The target is the bacterial signal transduction protein TRAP.

Target sequence: MYIVTNRIKMKKGFAEKFAPMFTKGGALQEMKGFIKVETWNIQDIEDNDELHVNMWWETLEDFEVWKNSDAFKQAHNRGDSSKDQGESPMLGSEIVVAKVETTTE

Starting minibinder: SREERLRARFERFFQEYVEIYREAIEEYLRRNGEEPTEEAIERFLEGLREAMWAYWLQMHAAQ

Here is the predicted structure of the unmutated complex.
Amino acid sequence: MYIVTNRIKMKKGFAEKFAPMFTKGGALQEMKGFIKVETWNIQDIEDNDELHVNMWWETLEDFEVWKNSDAFKQAHNRGDSSKDQGESPMLGSEIVVAKVETTTE
Amino acid sequence: SREERLRARFERFFQEYVEIYREAIEEYLRRNGEEPTEEAIERFLEGLREAMWAYWLQMHAAQ
């Protein structure tokens, strides 16, 4: 079992408002190997907000199928330079992949 | 097209939350010493809309 986390930095006050988009609507719930998504509003940050979008997947292959089906379209259409505007609430993001080694119960 | 249907679903979601987003923008502008004029709010709201659309595509396009 794997957790894929998107660590999203944004302007102060926006993490709470952004969070529902990632869990409401249920688009990921139909994907093969998807287990759940949970958003974390990271505390004790002074100058900005940080939202962690955590996705649990049965296998990395299942996540890669989802990512690659959209990643080709996203890489083609987005470009990282599109987020340089000062009026955007987004400050940057980073993806971290972890294998769940142990859990309680 | 599929993208048009995805955008329409996104716009309905965004509209459902737009007042919450406007309040967040007003609070942000005031904290930063800016007057939350309608023009400033709308400019920020457009930036927010496009940022969220990019994430919406990521989360929903692989149906």

Every structure and binding outcome here was computed rather than measured in an experiment.

## Variant 1: A62L

The first substitution enlarged A62, a loop residue near the binder's C-terminus that rested against target M31 and W66. The prediction for A62L was a probable wash, so the starting design remained the running best. Leucine kept both contacts and also reached target A27, but the extra hydrophobic surface apparently added little.

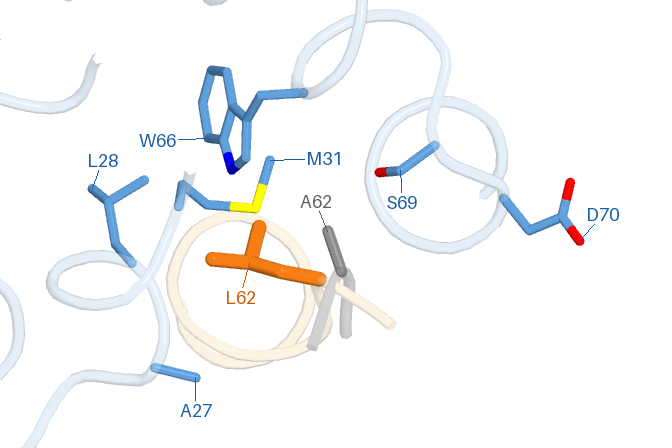
A62L near target A27, M31 and W66, with the old side chain in gray, the new one in orange and target residues in blue. In every panel, a dashed line is a polar contact in that particular model; the text goes by what most predictions agree on, which may be fewer bonds.

## Variant 2: Y17F and L48I

In the binder's first helix, Y17 lay against target P20 and K24 and hydrogen-bonded to the latter. In the second helix, L48 touched target F18 and P89. Under Y17F and L48I, the interface was predicted to become far weaker, and both were dropped.

The binder could not be placed reliably, leaving no new contacts to inspect. Losing tyrosine's hydroxyl or moving leucine's branch closer to the backbone could each have been responsible.

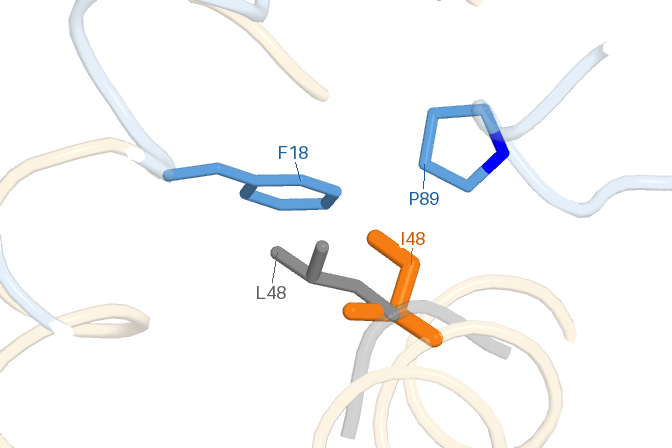
L48I beside target F18 and P89.

## Variant 3: I20V and A62P

I20V trimmed a first-helix residue touching target K17, while A62P replaced the alanine beside target M31 and W66. Their computed effect on binding was favorable, and this variant became the running best.

V20 still met target K17, P62 only grazed target A27, and binder Q63 picked up target M31. Meanwhile, binder E16 lost its salt bridge to target K24, and binder F44 and Y55 lost target P89 and M90, respectively. These exchanges do not clearly explain the gain, and neither substitution can be credited alone.

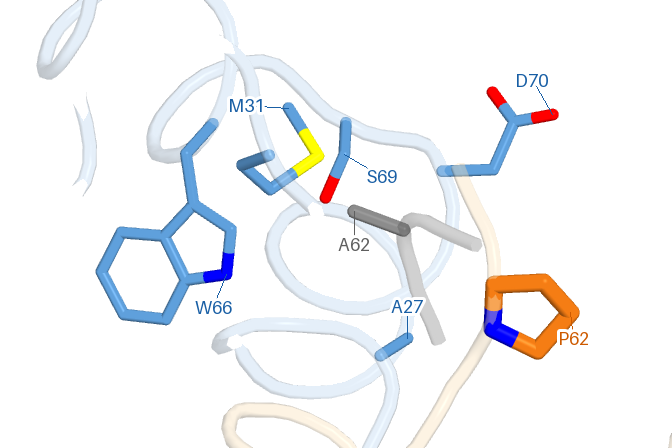
A62P near target A27, M31 and W66.

## Variant 4: M59I

M59, in the binder's second helix, nestled against target F22 and L28 and shared a backbone hydrogen bond with L28. M59I was modelled as a probable impairment and was not kept. Isoleucine touched both residues, but the hydrogen bond disappeared. Methionine's longer, more flexible side chain may let the two backbones settle together more easily.

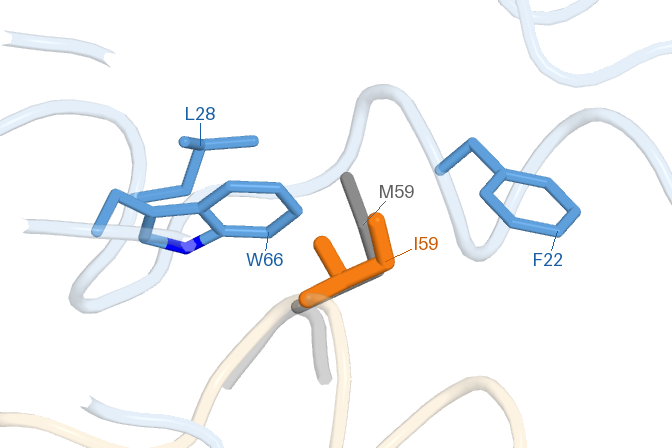
M59I among target F22, L28 and W66.

## Variant 5: W53Y

Binder W53 leaned on target R78 from the second helix. With W53Y, the interface was expected to be neither stronger nor weaker, so tryptophan stayed. The smaller tyrosine found no consistent partner, while binder F44 and Y55 regained target P89 and M90. Either the arginine contact mattered little or those gains offset its loss.

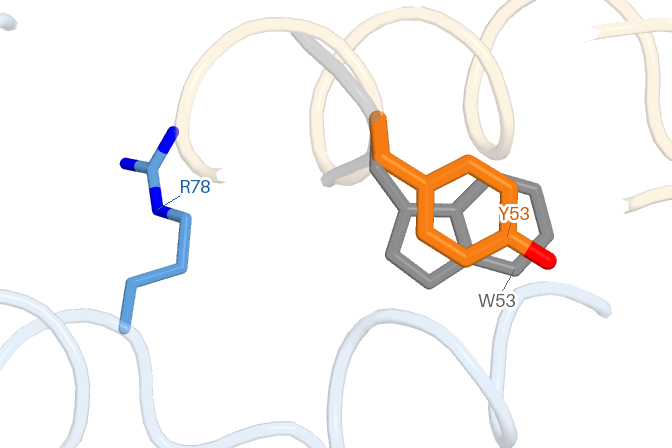
W53Y next to target R78.

## Variant 6: F44M

F44, early in the binder's second helix, now touched target K11 and E87. The predicted effect of F44M on binding was neutral, leaving the running best unchanged. Methionine contacted target F14 and E87, and binder Q58 and M59 gained target W66. A flexible hydrophobic chain seemed an adequate substitute for the ring.

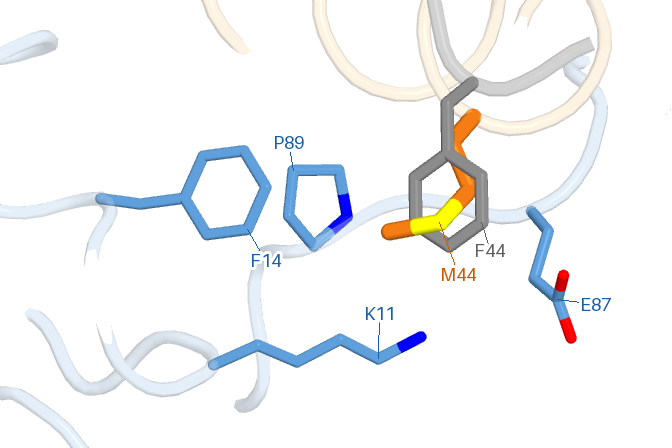
F44M with target K11, F14, E87 and P89.

## Variant 7: F44T

The same phenylalanine, beside target K11 and E87, was next changed to small, polar threonine. The prediction for F44T was a probable impairment, and F44 stayed.

Threonine touched target P89 instead, and the binder shifted. Its first helix gained contacts, but Y55 on its second helix lost target F18 and M21. Pulling that aromatic side chain away from hydrophobic partners may have been the real cost.

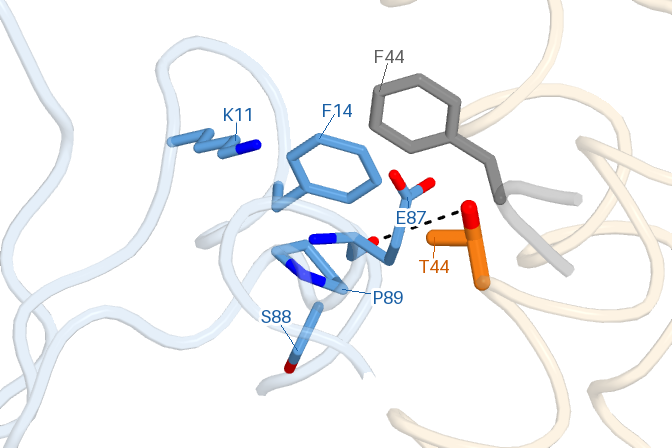
F44T near target K11, E87 and P89.

## Variant 8: R43E and H60N

Two second-helix residues changed together. R43 only brushed target G86 and E87, whereas H60 sat against target M21 and G26 and hydrogen-bonded to the backbone of target K24. Under R43E and H60N, the modelled interface became weaker, and neither was carried forward.

N60 lost the hydrogen bond and made only glancing contacts, while E43 skimmed target Q85, G86 and E87. The missing bond and a negative charge near the target's glutamate are both plausible causes.

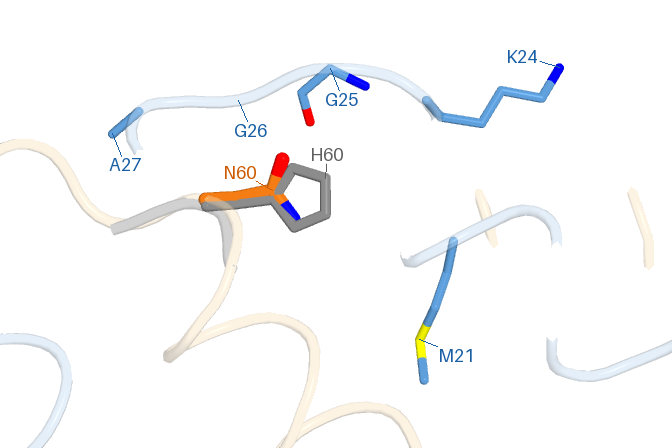
H60N alongside target M21, K24 and G26.

## Variant 9: Q63E

The binder's last residue, Q63, touched target M31. The computed effect of Q63E on binding was detrimental, so glutamine was retained. Despite its similar shape, glutamate made no lasting contact with the target. Its charge probably favored water over a place beside methionine.

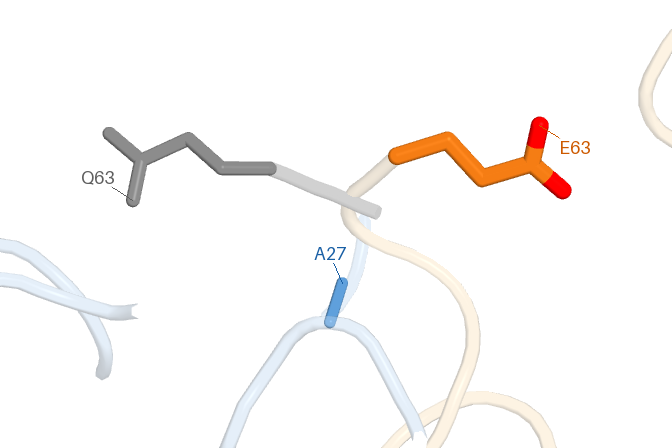
Q63E near target A27, with the old binder overlaid on the new pose.

## Variant 10: A54P

A54, within the binder's second helix, made only light contact with target A75. A54P was predicted to be a probable improvement and joined the running best. Proline merely grazed target H76, so the contacts do not explain the result. Proline often bends or breaks helices, and a subtle change in backbone shape is one possibility.

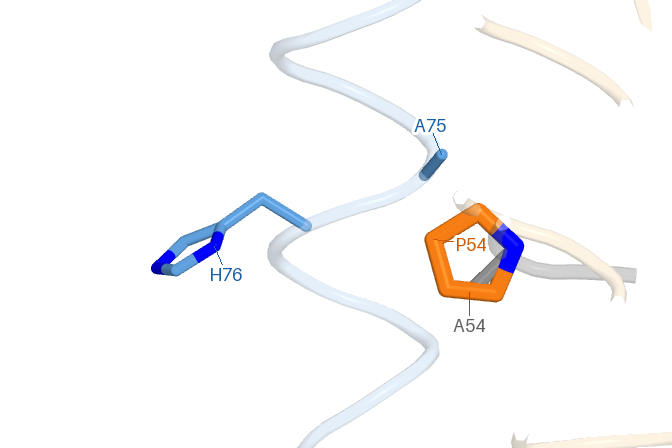
A54P beside target A75 and H76.

## Variant 11: Y28D

Y28, in the binder's first helix, lay against target K11 and F14. Under Y28D, predicted binding was neither stronger nor weaker, and tyrosine stayed. Aspartate replaced the ring's contacts with a salt bridge to target K11, while binder F44 gained target F14. These changes may have balanced the lost packing here and elsewhere.

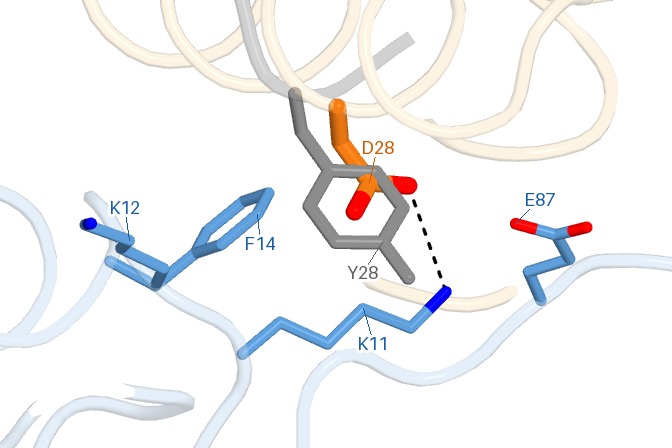
Y28D with target K11, K12 and F14.

## Variant 12: L48V

L48V shortened the binder leucine that met target F18 and P89. Its modelled effect on binding was favorable, and it was carried into the running best.

Valine kept both partners. Around it, binder Y21 gained target F18 and binder F44 gained target F14 and P89, although binder A24 lost target K17 and binder R43 lost a backbone hydrogen bond to target E87. The smaller side chain may have let neighboring rings close in on this hydrophobic patch. The earlier isoleucine offered no such reduction in size, though it was only tried alongside Y17F.

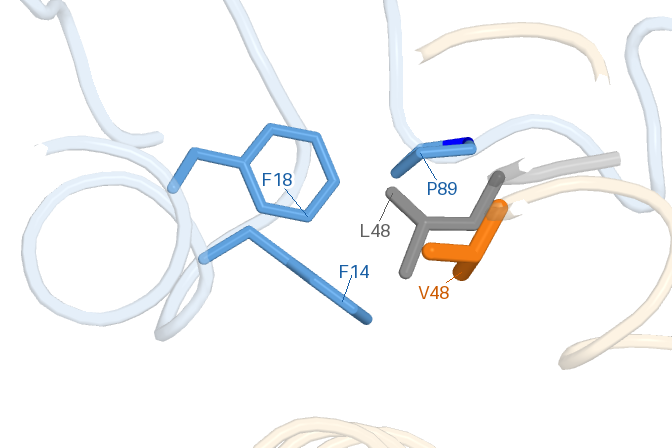
L48V among target F14, F18 and P89.

## Variant 13: F44N

Binder F44 now contacted target F14, E87 and P89. F44N came out as a probable wash in the prediction and was not adopted. Asparagine held on to target E87 alone. Together with the methionine result, this suggests the ring was dispensable. Threonine's problem may have been its branching next to the backbone rather than its polarity, although it was tested in an earlier design.

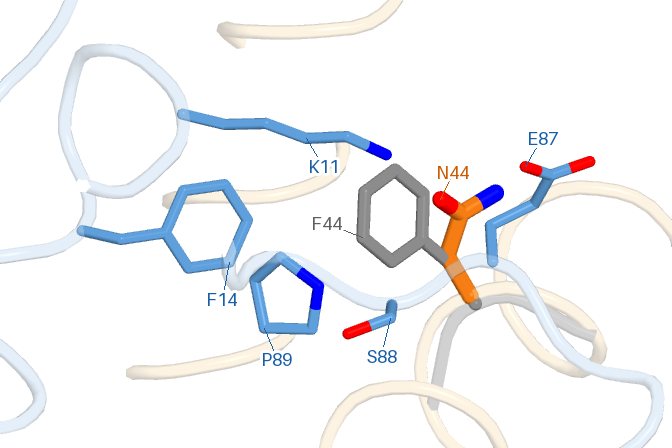
F44N near target F14, E87 and P89.

## Variant 14: Y21T

From the first helix, binder Y21 reached target K17 and F18. With Y21T, the interface was predicted to weaken, so tyrosine was kept. Threonine had no stable partner, and renewed contacts from binder A24 and R43 did not compensate. It was probably too short to span the gap the ring had filled.

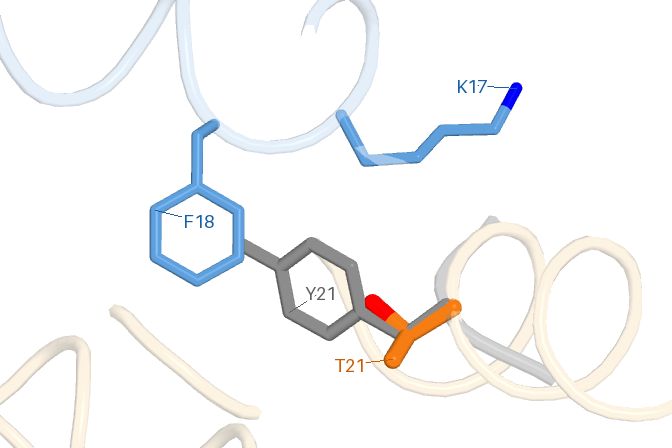
Y21T next to target K17 and F18.

## Variant 15: A51L and Q58R

In the binder's second helix, A51 sat against target P89 and M90, and Q58 against target W66. The combined effect of A51L and Q58R on predicted binding was detrimental, and both were discarded.

Leucine kept alanine's partners and added target F18, while arginine traded target W66 for F72. Crowding at position 51 or the lost tryptophan contact could explain the decline, but the pair cannot be separated.

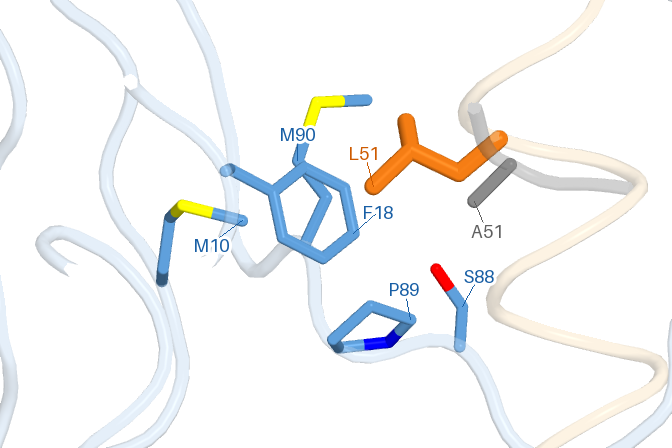
A51L among target F18, P89 and M90.

## Variant 16: L57T

Binder L57, also in the second helix, had no persistent contact with the target. L57T was computed to be a probable wash, and the running best was unchanged. Threonine only brushed target A75, consistent with a peripheral position that contributed little either way.

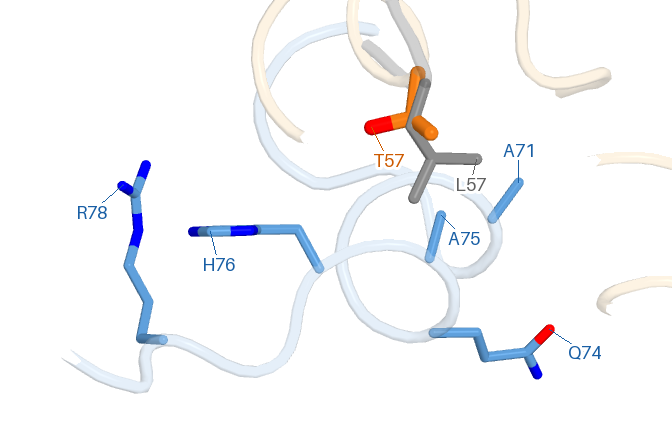
L57T near target Q74, A75 and H76.

## Variant 17: A51K

A51K put a long, charged side chain where the binder's alanine touched target P89 and M90. Under this substitution, the interface was expected to become weaker, so alanine stayed. Lysine contacted target Q85 and S88 instead, and binder E50 lost target K83. This nonpolar spot probably suits a small residue, which would also fit the variant containing A51L.

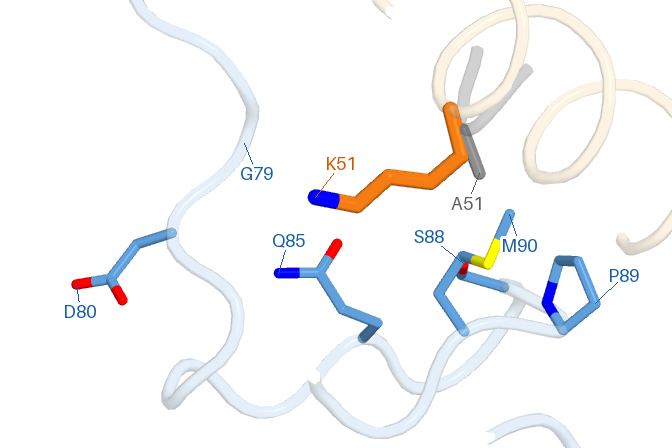
A51K with target Q85, S88, P89 and M90.

## What TRAP wants from a binder

The best design overall came from variant 12 and carried I20V, L48V, A54P and A62P. Its predicted binding was far better than the starting design's, and its interface was modelled with confidence.

Final sequence: SREERLRARFERFFQEYVEVYREAIEEYLRRNGEEPTEEAIERFLEGVREAMWPYWLQMHAPQ

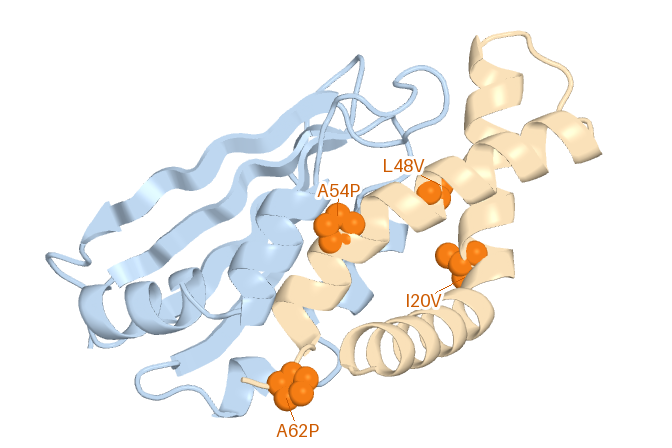
The final complex, with the target in pale blue, the binder in pale orange and side chains that differ from the start as orange spheres.

The predictions favor two helices presenting a largely hydrophobic face. On the binder's first helix, F13, Y17 and Y21 covered target M21, P20 and F18, while A24, I25 and Y28 met target F14. On the second, M52, Y55, W56 and M59 covered the patch around target F18, M21, F22 and L28. Many of these were never varied, so their importance is inferred from contacts.

Size preferences were local. The predictions favor a large ring at binder position 21, compact valine at 48, small alanine at 51 and flexible methionine at 59. They also favor proline at 54, for unclear reasons, and V20 with P62 as a pair. Near the C-terminus, they support uncharged Q63, which in the final design touched target M31 and hydrogen-bonded to target S69, and more tentatively H60, with its bond to the backbone of target K24.

Binder positions 28, 44, 53 and 57 allowed some latitude. The predictions argue against threonine at 21 or 44, lysine at 51, isoleucine at 59 and glutamate at 63. They also disfavor R43E with H60N, A51L with Q58R and, most strongly, Y17F with L48I.